# Shaping a minibinder for a DUF4269 protein

A tryptophan lies on a strand of the target, a DUF4269 domain-containing protein from Marinifilaceae, with aromatic and charged side chains around it. A 93-residue minibinder meets this surface with a helix, loops and strands.

Target sequence: MKTHTRFENIDYLKNGNEKQQRAYNLLTRCRVLEKLSPFDPILVGTIPINIDIESSDLDIICYCEDRDHFKKLLTAEFGHLIGFRIWATVDRPTQDTFAYFIMDGFVVEIVGKNIPTKKQVAYRNMIIENKLINQRGEAFRKRIVDLKHKGYKTEPAFRMELGLQGNSYNALLGLESEMS

Starting binder sequence: MEKKKVEYEFEVRLKYLDDDGEIVEKTFRARVTSEGVELDDGRVYKADIGKIEPDDPDVVKILKKQLRRVLEYEYGDILFIEIEDLEAKIKEE

Modelled complex:
Amino acid sequence: MKTHTRFENIDYLKNGNEKQQRAYNLLTRCRVLEKLSPFDPILVGTIPINIDIESSDLDIICYCEDRDHFKKLLTAEFGHLIGFRIWATVDRPTQDTFAYFIMDGFVVEIVGKNIPTKKQVAYRNMIIENKLINQRGEAFRKRIVDLKHKGYKTEPAFRMELGLQGNSYNALLGLESEMS
Amino acid sequence: MEKKKVEYEFEVRLKYLDDDGEIVEKTFRARVTSEGVELDDGRVYKADIGKIEPDDPDVVKILKKQLRRVLEYEYGDILFIEIEDLEAKIKEE
Repeated sequence: MKTHTRFENIDYLKNGNEKQQRAYNLLTRCRVLEKLSPFDPILVGTIPINIDIESSDLDIICYCEDRDHFKKLLTAEFGHLIGFRIWATVDRPTQDTFAYFIMDGFVVEIVGKNIPTKKQVAYRNMIIENKLINQRGEAFRKRIVDLKHKGYKTEPAFRMELGLQGNSYNALLGLESEMS
Repeated sequence: MEKKKVEYEFEVRLKYLDDDGEIVEKTFRARVTSEGVELDDGRVYKADIGKIEPDDPDVVKILKKQLRRVLEYEYGDILFIEIEDLEAKIKEE
């Protein structure tokens, strides 16, 4: 039996918690990932790994080499939606592009970077976080959610629960080789 | 031609790690408008404005999302962010 990457598509959401099922239905009905297919989209963040809170959004990362093409596609496909807003970092080496809109009550964020999606920190952190949740169980997951309710960002919440020195955005990435 | 301009003011409380690994707390006000984000030190991060509907209760969620991303680029290793709504204005221009 071959092991497939769980997050390669969104099928895992179909039978998940209520918010995961709503996300599955929305993304499928509106063909969001299909519209982004030129940019190797992956759904990331807290909803895919069941640590979402009431304010959690749909976060999609994309790989884009041509930011003008990316912006044009985002505007053409999603520009009619309520709340559509697009911006990019200008004076930063990464020059990331962000688009936001509302769809079926979800805030959706799409982020394009000139980094293949499976190499982006957001994807790699999600994989590590999911493995930690599976290894440590439900009580651990609930403590992460509690910290997020208090205002902590996801990666720091994991660092705090693991007792890691919280002095780097990339601290969880140090665990990647141990969890392969 | 003139369009309505939406302006939201938020109180931001954040904790981040400085270069020495010490937690620093800051509380300040930020303005987020149809045109972008303005931080308390005057820095402005422009946005291309799409269909921002001033009457939509979910508009503030979008503006907060951009604000969170701007804060991530300005403060680096952020541990904690709390954004509280202070005031919303609709201005004609």

All structures and binding effects described here are predicted by computation, not measured in a laboratory. Each step applies mutations to the working design, the best binder so far, and is judged against it.

## The helix and the strands beside it

What do D48K, D58L and L63M do? The binder's loop residue Asp48 forms a backbone hydrogen bond with target Ile86, while Asp58 and Leu63 on its helix touch target Ile102 and Arg85, respectively.

Predicted binding is stronger, and all three mutations enter the working design. Lys48 keeps the backbone bond, Met63 stays against target Arg85, and Leu58 reaches target Ile102, Gly105 and Val107. Leucine plausibly suits this nonpolar patch better than a carboxylate, though its contribution is not isolated.

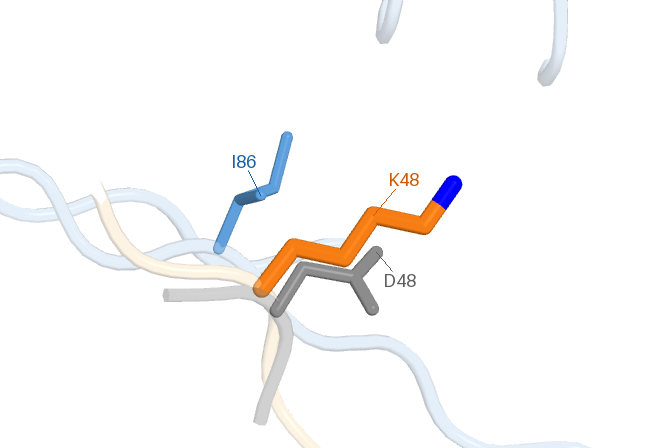
D48K is shown beside target Ile86, with the old side chain gray, the new one orange and the target blue. Only one of the repeated predictions is pictured each time, with dashes for its possible hydrogen bonds; the text counts only contacts that most of the models share.

How does the binder respond to L17V, V37M and Y73L? On its strands, Leu17 has no lasting target contact and Val37 grazes target Arg85. Its helix residue Tyr73 rests against target Thr89 and Arg92.

The predicted effect is negative, so the mutations are dropped. Met37 reaches target Trp87 and Val17 stays unengaged, but Leu73 only brushes target Arg92. The shorter reach at position 73 may cost more than the methionine adds.

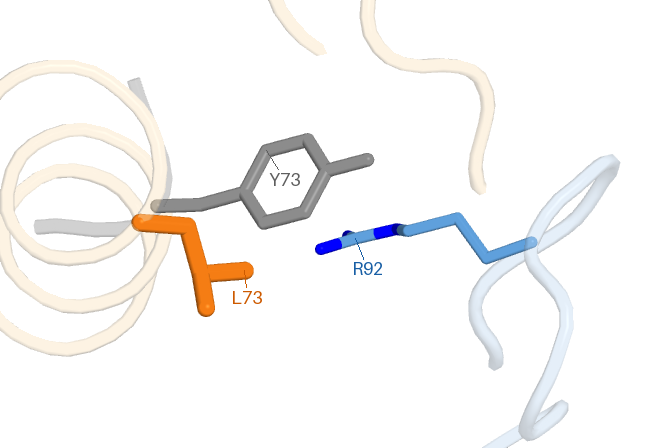
Y73L is shown near target Arg92, with the old binder laid onto the new pose.

## The loops and helix around target Arg85

What follows from S34Q and A47W? Both sit in binder loops, where Ser34 skims target Arg85 and Ala47 lies against it.

This variant is expected to be a weaker binder and is set aside. The larger side chains meet the same arginine, but its hydrogen bond to the backbone of binder Thr33 disappears. Added bulk may disturb the fit here.

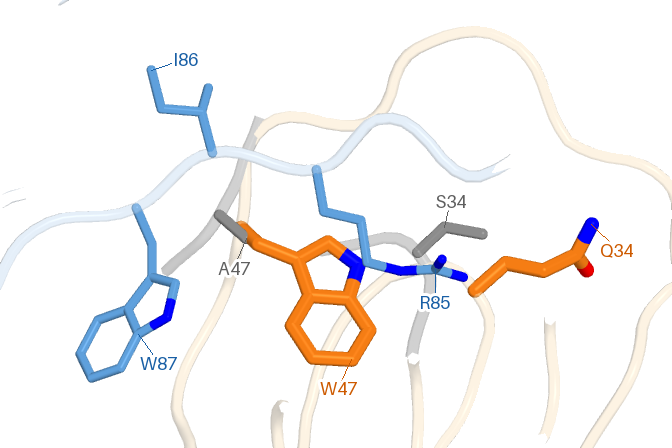
A47W and S34Q are shown with target Arg85, Ile86 and Trp87.

What happens with I49K, I62T and L79A? Binder Ile49 touches target Arg85, and the strand residue Leu79 grazes target Arg159 and Asn167. Ile62, on the helix, nestles among target Gly83, Arg85, Tyr100, Phe101, Ile102 and Val107.

Predicted binding is weaker, and the working design stands. Ala79 gains a backbone bond to target Lys153, but Lys49 has no stable partner and Thr62 loses target Gly83, Arg85 and Phe101. A small polar residue probably fills this largely hydrophobic pocket poorly.

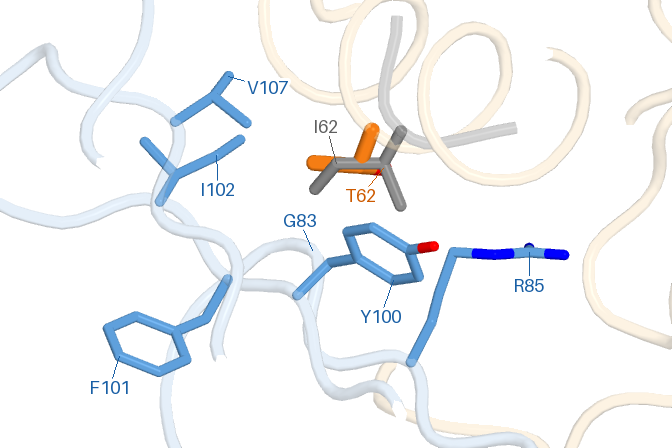
I62T is shown among target Gly83, Arg85, Tyr100, Phe101, Ile102 and Val107.

How do K48Q, K51V and I62N fare? Binder Lys48 and Lys51 pair with the backbone of target Ile86 and Gly83, and Lys51 also contacts target His80 and Ile82. Ile62 occupies the pocket.

The predicted effect is negative, and none is kept. The backbone pairing survives, but Val51 lacks the hydrogen bond to target His80. Asn62 bonds to target Gly83 and touches Val107 while giving up the rest of the pocket, suggesting that a polar bond does not replace nonpolar contact here.

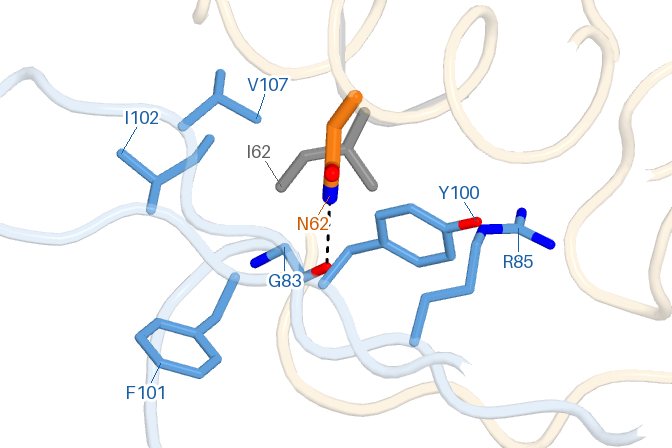
I62N is shown with target Gly83, Arg85, Tyr100, Phe101, Ile102 and Val107.

What about G50K with R69E? Binder Gly50 pairs with the backbone of target Phe84. From the helix, Arg69 lies across target Trp87 and Phe98 and forms a salt bridge with Glu109.

The result is expected to be a weaker binder and is not carried forward. Lys50 preserves the pairing and adds contact with target Gly79. Glu69 loses target Trp87 and puts a negative charge beside Glu109, so repulsion is a likely contributor.

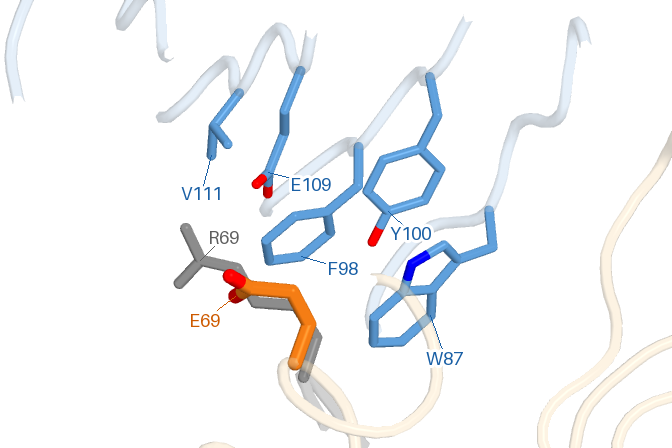
R69E is shown with target Trp87, Phe98, Tyr100, Glu109 and Val111.

Where do I49G and M63F lead? The binder's Ile49 and Met63 both lean on target Arg85, from the loop and the helix respectively.

The predicted effect is positive, and both join the working design. Gly49 only skims target Phe84 and Arg85, while Phe63 maintains contact with that arginine. An aromatic ring may suit its flat guanidinium group, or glycine may relax the loop, but the contacts alone do not explain the gain.

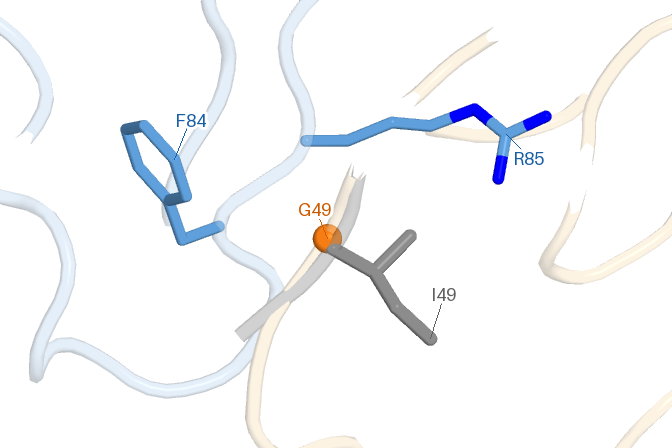
I49G is shown beside target Phe84 and Arg85.

## The polar contacts along the helix

What comes of G36V and Y73R? The binder's loop residue Gly36 lightly touches target Arg85, while Tyr73 meets target Thr89 and hydrogen-bonds to Arg92.

Predicted binding is about the same, so the working design stays. Val36 remains marginal, and Arg73 keeps target Thr89 while forming a salt bridge with Asp91. Unlike leucine, a long polar side chain may make up for the tyrosine's lost contacts.

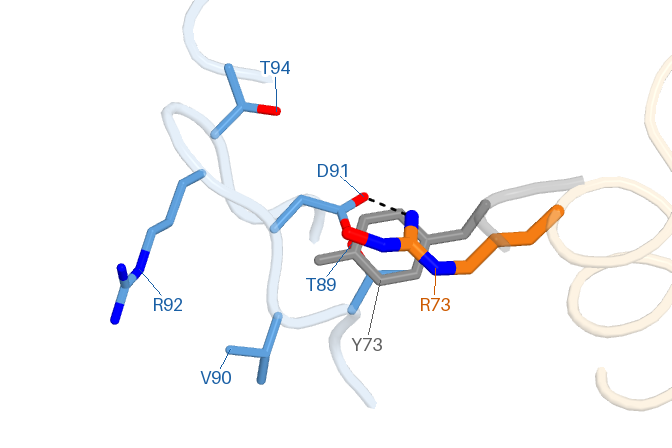
Y73R is shown with target Thr89, Val90, Asp91, Arg92 and Thr94.

What is the effect of D41S and K65R? Binder Asp41 sits in a loop without a regular target partner. Lys65 forms a salt bridge with target Asp57 and touches Tyr100, Val107 and Glu109.

This design is expected to be a stronger binder, and both mutations are kept. Arg65 forms salt bridges with target Asp57, Asp59 and Glu109, and binder Tyr45 now meets target Trp87. Since Ser41 remains unengaged, the likelier cause is arginine's broad charged group spanning the acidic cluster, although neither mutation is tested alone.

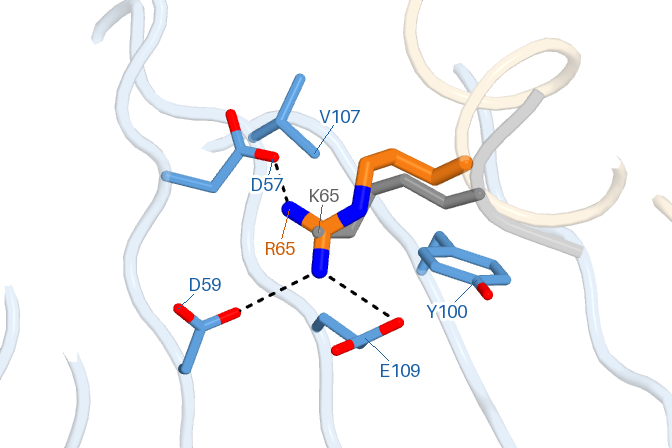
K65R is shown with target Asp57, Asp59, Tyr100, Val107 and Glu109.

How do G50S and K61Q play out? Binder Gly50 pairs with target Phe84, while Lys61 bonds to the backbone of target Ser55, touches Val107 and forms a salt bridge with Asp57.

The predicted effect is roughly neutral, and neither is adopted. Ser50 adds hydrogen bonds to the backbone of target Gly79 and Leu81. Gln61 loses the salt bridge but retains its other partners, so that bridge may be dispensable or offset by the new bonds.

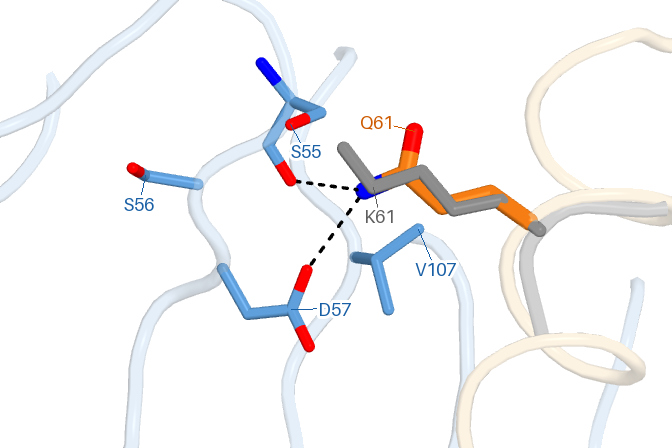
K61Q is shown near target Ser55, Ser56, Asp57 and Val107.

## The aromatic surface and its flanks

What do Y45D, F63E and I78W bring? Binder Tyr45 rests on target Trp87, Phe63 on target Arg85, and the loop residue Ile78 on target Lys153.

Predicted binding is far weaker, and the set is discarded. Asp45 and Glu63 form salt bridges with target Arg92 and Arg85, respectively, and Trp78 still meets target Lys153. The new charge pairs probably cannot repay the loss of aromatic contact, though the tryptophan's bulk could also contribute.

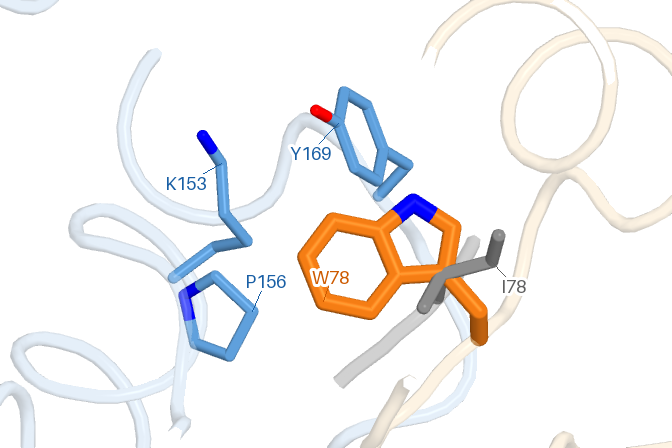
I78W is shown with target Lys153, Pro156 and Tyr169.

What changes with R43Q, I62F and R69M? The binder's strand residue Arg43 sits near the like charge of target Arg92, and Ile62 fills the pocket. Arg69 engages target Trp87, Phe98 and Glu109.

The predicted effect is strongly negative, leaving the working design in place. Gln43 makes no steady contact, and Phe62 touches the same residues as isoleucine. Met69 lies against the target's aromatic rings without the bridge to Glu109. That lost charge pair and crowding at position 62 are both plausible causes.

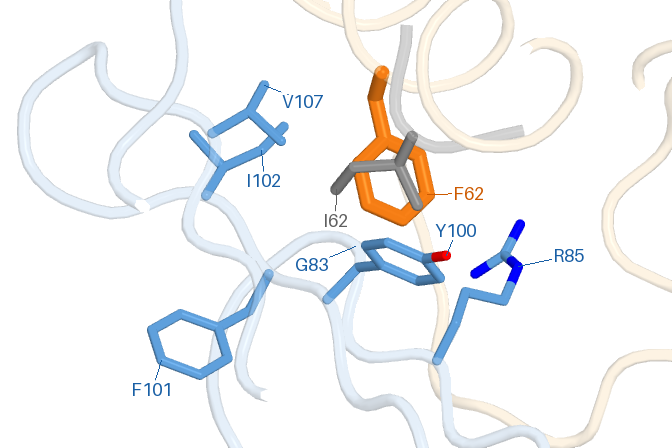
I62F is shown amid target Gly83, Arg85, Tyr100, Phe101, Ile102 and Val107.

How does the pair A47T and E82R behave? Binder Ala47 lies against target Arg85, whereas Glu82, on a binder strand, has no persistent partner.

Predicted binding is weaker, so both are left behind. Thr47 still touches target Arg85 and Arg82 bonds to the backbone of target Lys150, but binder Glu74 loses its salt bridge to target Arg92. The contacts give no clear explanation, though a preference for a small residue at 47 would also fit the tryptophan result.

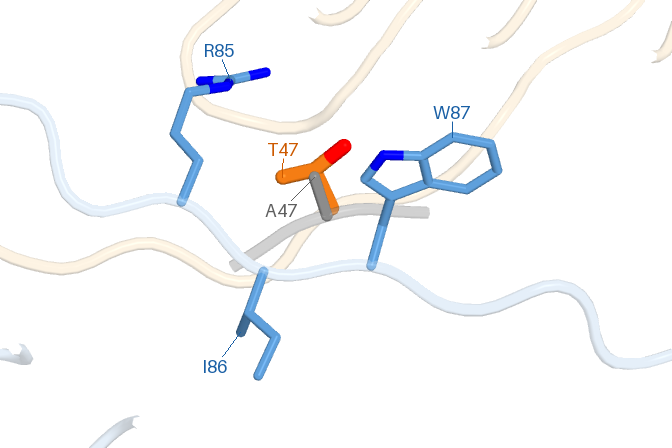
A47T is shown beside target Arg85, Ile86 and Trp87.

What results from Q66L, R69N and D77I? Binder Gln66 hydrogen-bonds to target Arg85 and touches Trp87, and Arg69 pairs with target Glu109. In a binder loop, Asp77 forms a salt bridge with target Arg159 and bonds to the backbone of Tyr169.

The variant is expected to be a weaker binder and is not retained. Leu66 meets target Trp87 and Tyr100, Asn69 hydrogen-bonds to target Tyr100 and Glu109, and Ile77 disengages. The lost salt bridges and the missing bond to target Arg85 may all contribute.

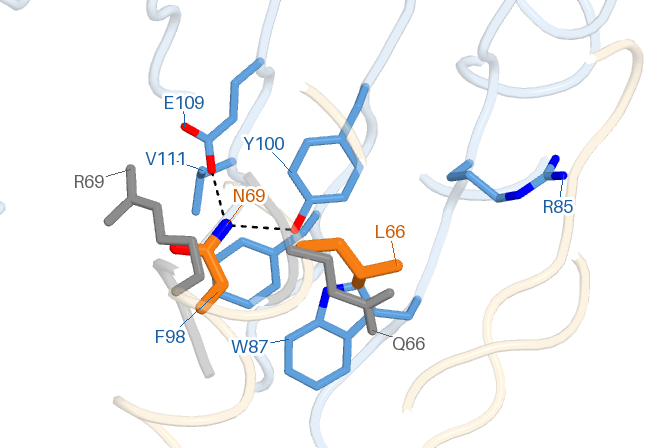
R69N and Q66L are shown with target Arg85, Trp87, Phe98, Tyr100, Glu109 and Val111.

What do K61Q, I62V and L79V do together? Binder Lys61 engages target Ser55, Asp57 and Val107, and Ile62 sits in the pocket. Leu79 now pairs with the backbone of target Lys153 and touches Pro156.

Predicted binding is essentially unchanged, and the working design remains. Gln61 makes only glancing contact, Val62 keeps most of the pocket, and Val79 preserves leucine's contacts. Valine seems an adequate substitute at 62, perhaps because it is branched and nonpolar like isoleucine.

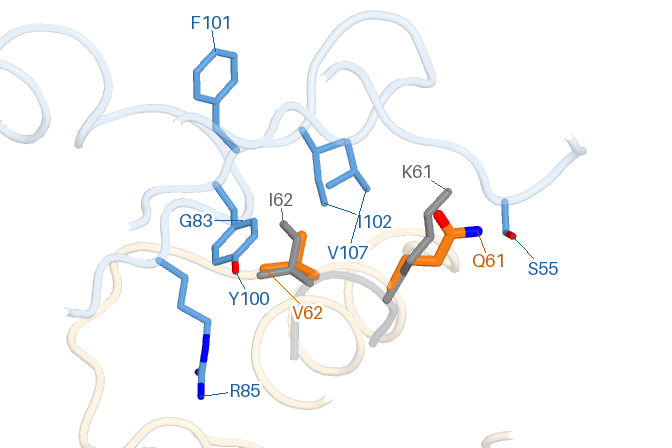
I62V and K61Q are shown with target Ser55, Gly83, Arg85, Tyr100, Phe101, Ile102 and Val107.

## The whole interface

The best design carries D41S, D48K, I49G, D58L, L63F (by way of methionine) and K65R. Its predicted binding is far stronger than that of the starting design, and its interface is modelled with confidence.

Final binder sequence: MEKKKVEYEFEVRLKYLDDDGEIVEKTFRARVTSEGVELDSGRVYKAKGGKIEPDDPLVVKIFKRQLRRVLEYEYGDILFIEIEDLEAKIKEE

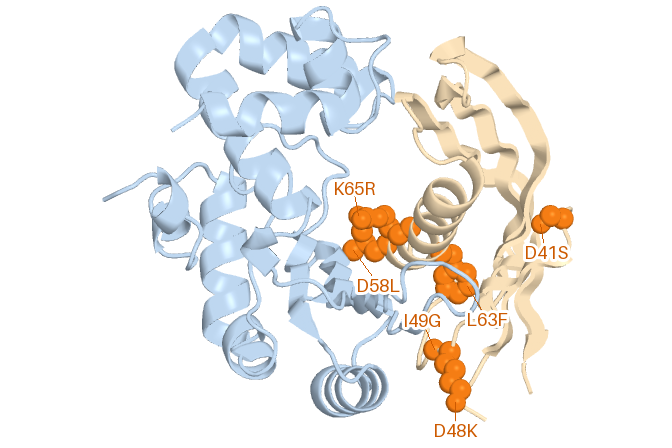
The final complex is shown with the target pale blue, the binder pale orange and side chains that differ from the start as orange spheres.

What does this target want from a binder? Since every step combines mutations, the preferences are inferences. The predictions favor a helix with leucine at 58 and isoleucine or valine at 62, facing the patch around target Ile102 and Val107. They favor arginines at 65 and 69 for the target's acidic cluster and neighboring rings, and phenylalanine at 63 with glutamine at 66 against target Arg85. Position 61 appears to accept glutamine, and 73 either tyrosine or arginine.

Around the helix, the favored design pairs with the target's backbone through binder positions 48, 50, 51, 79 and 81, and keeps tyrosine at 45, alanine at 47 and aspartate at 77. The predictions argue against polar or bulky residues at 62, enlarging 47, removing the positive charge at 69, and trading the aromatic side chains at 45 and 63 for acids, even when new salt bridges form.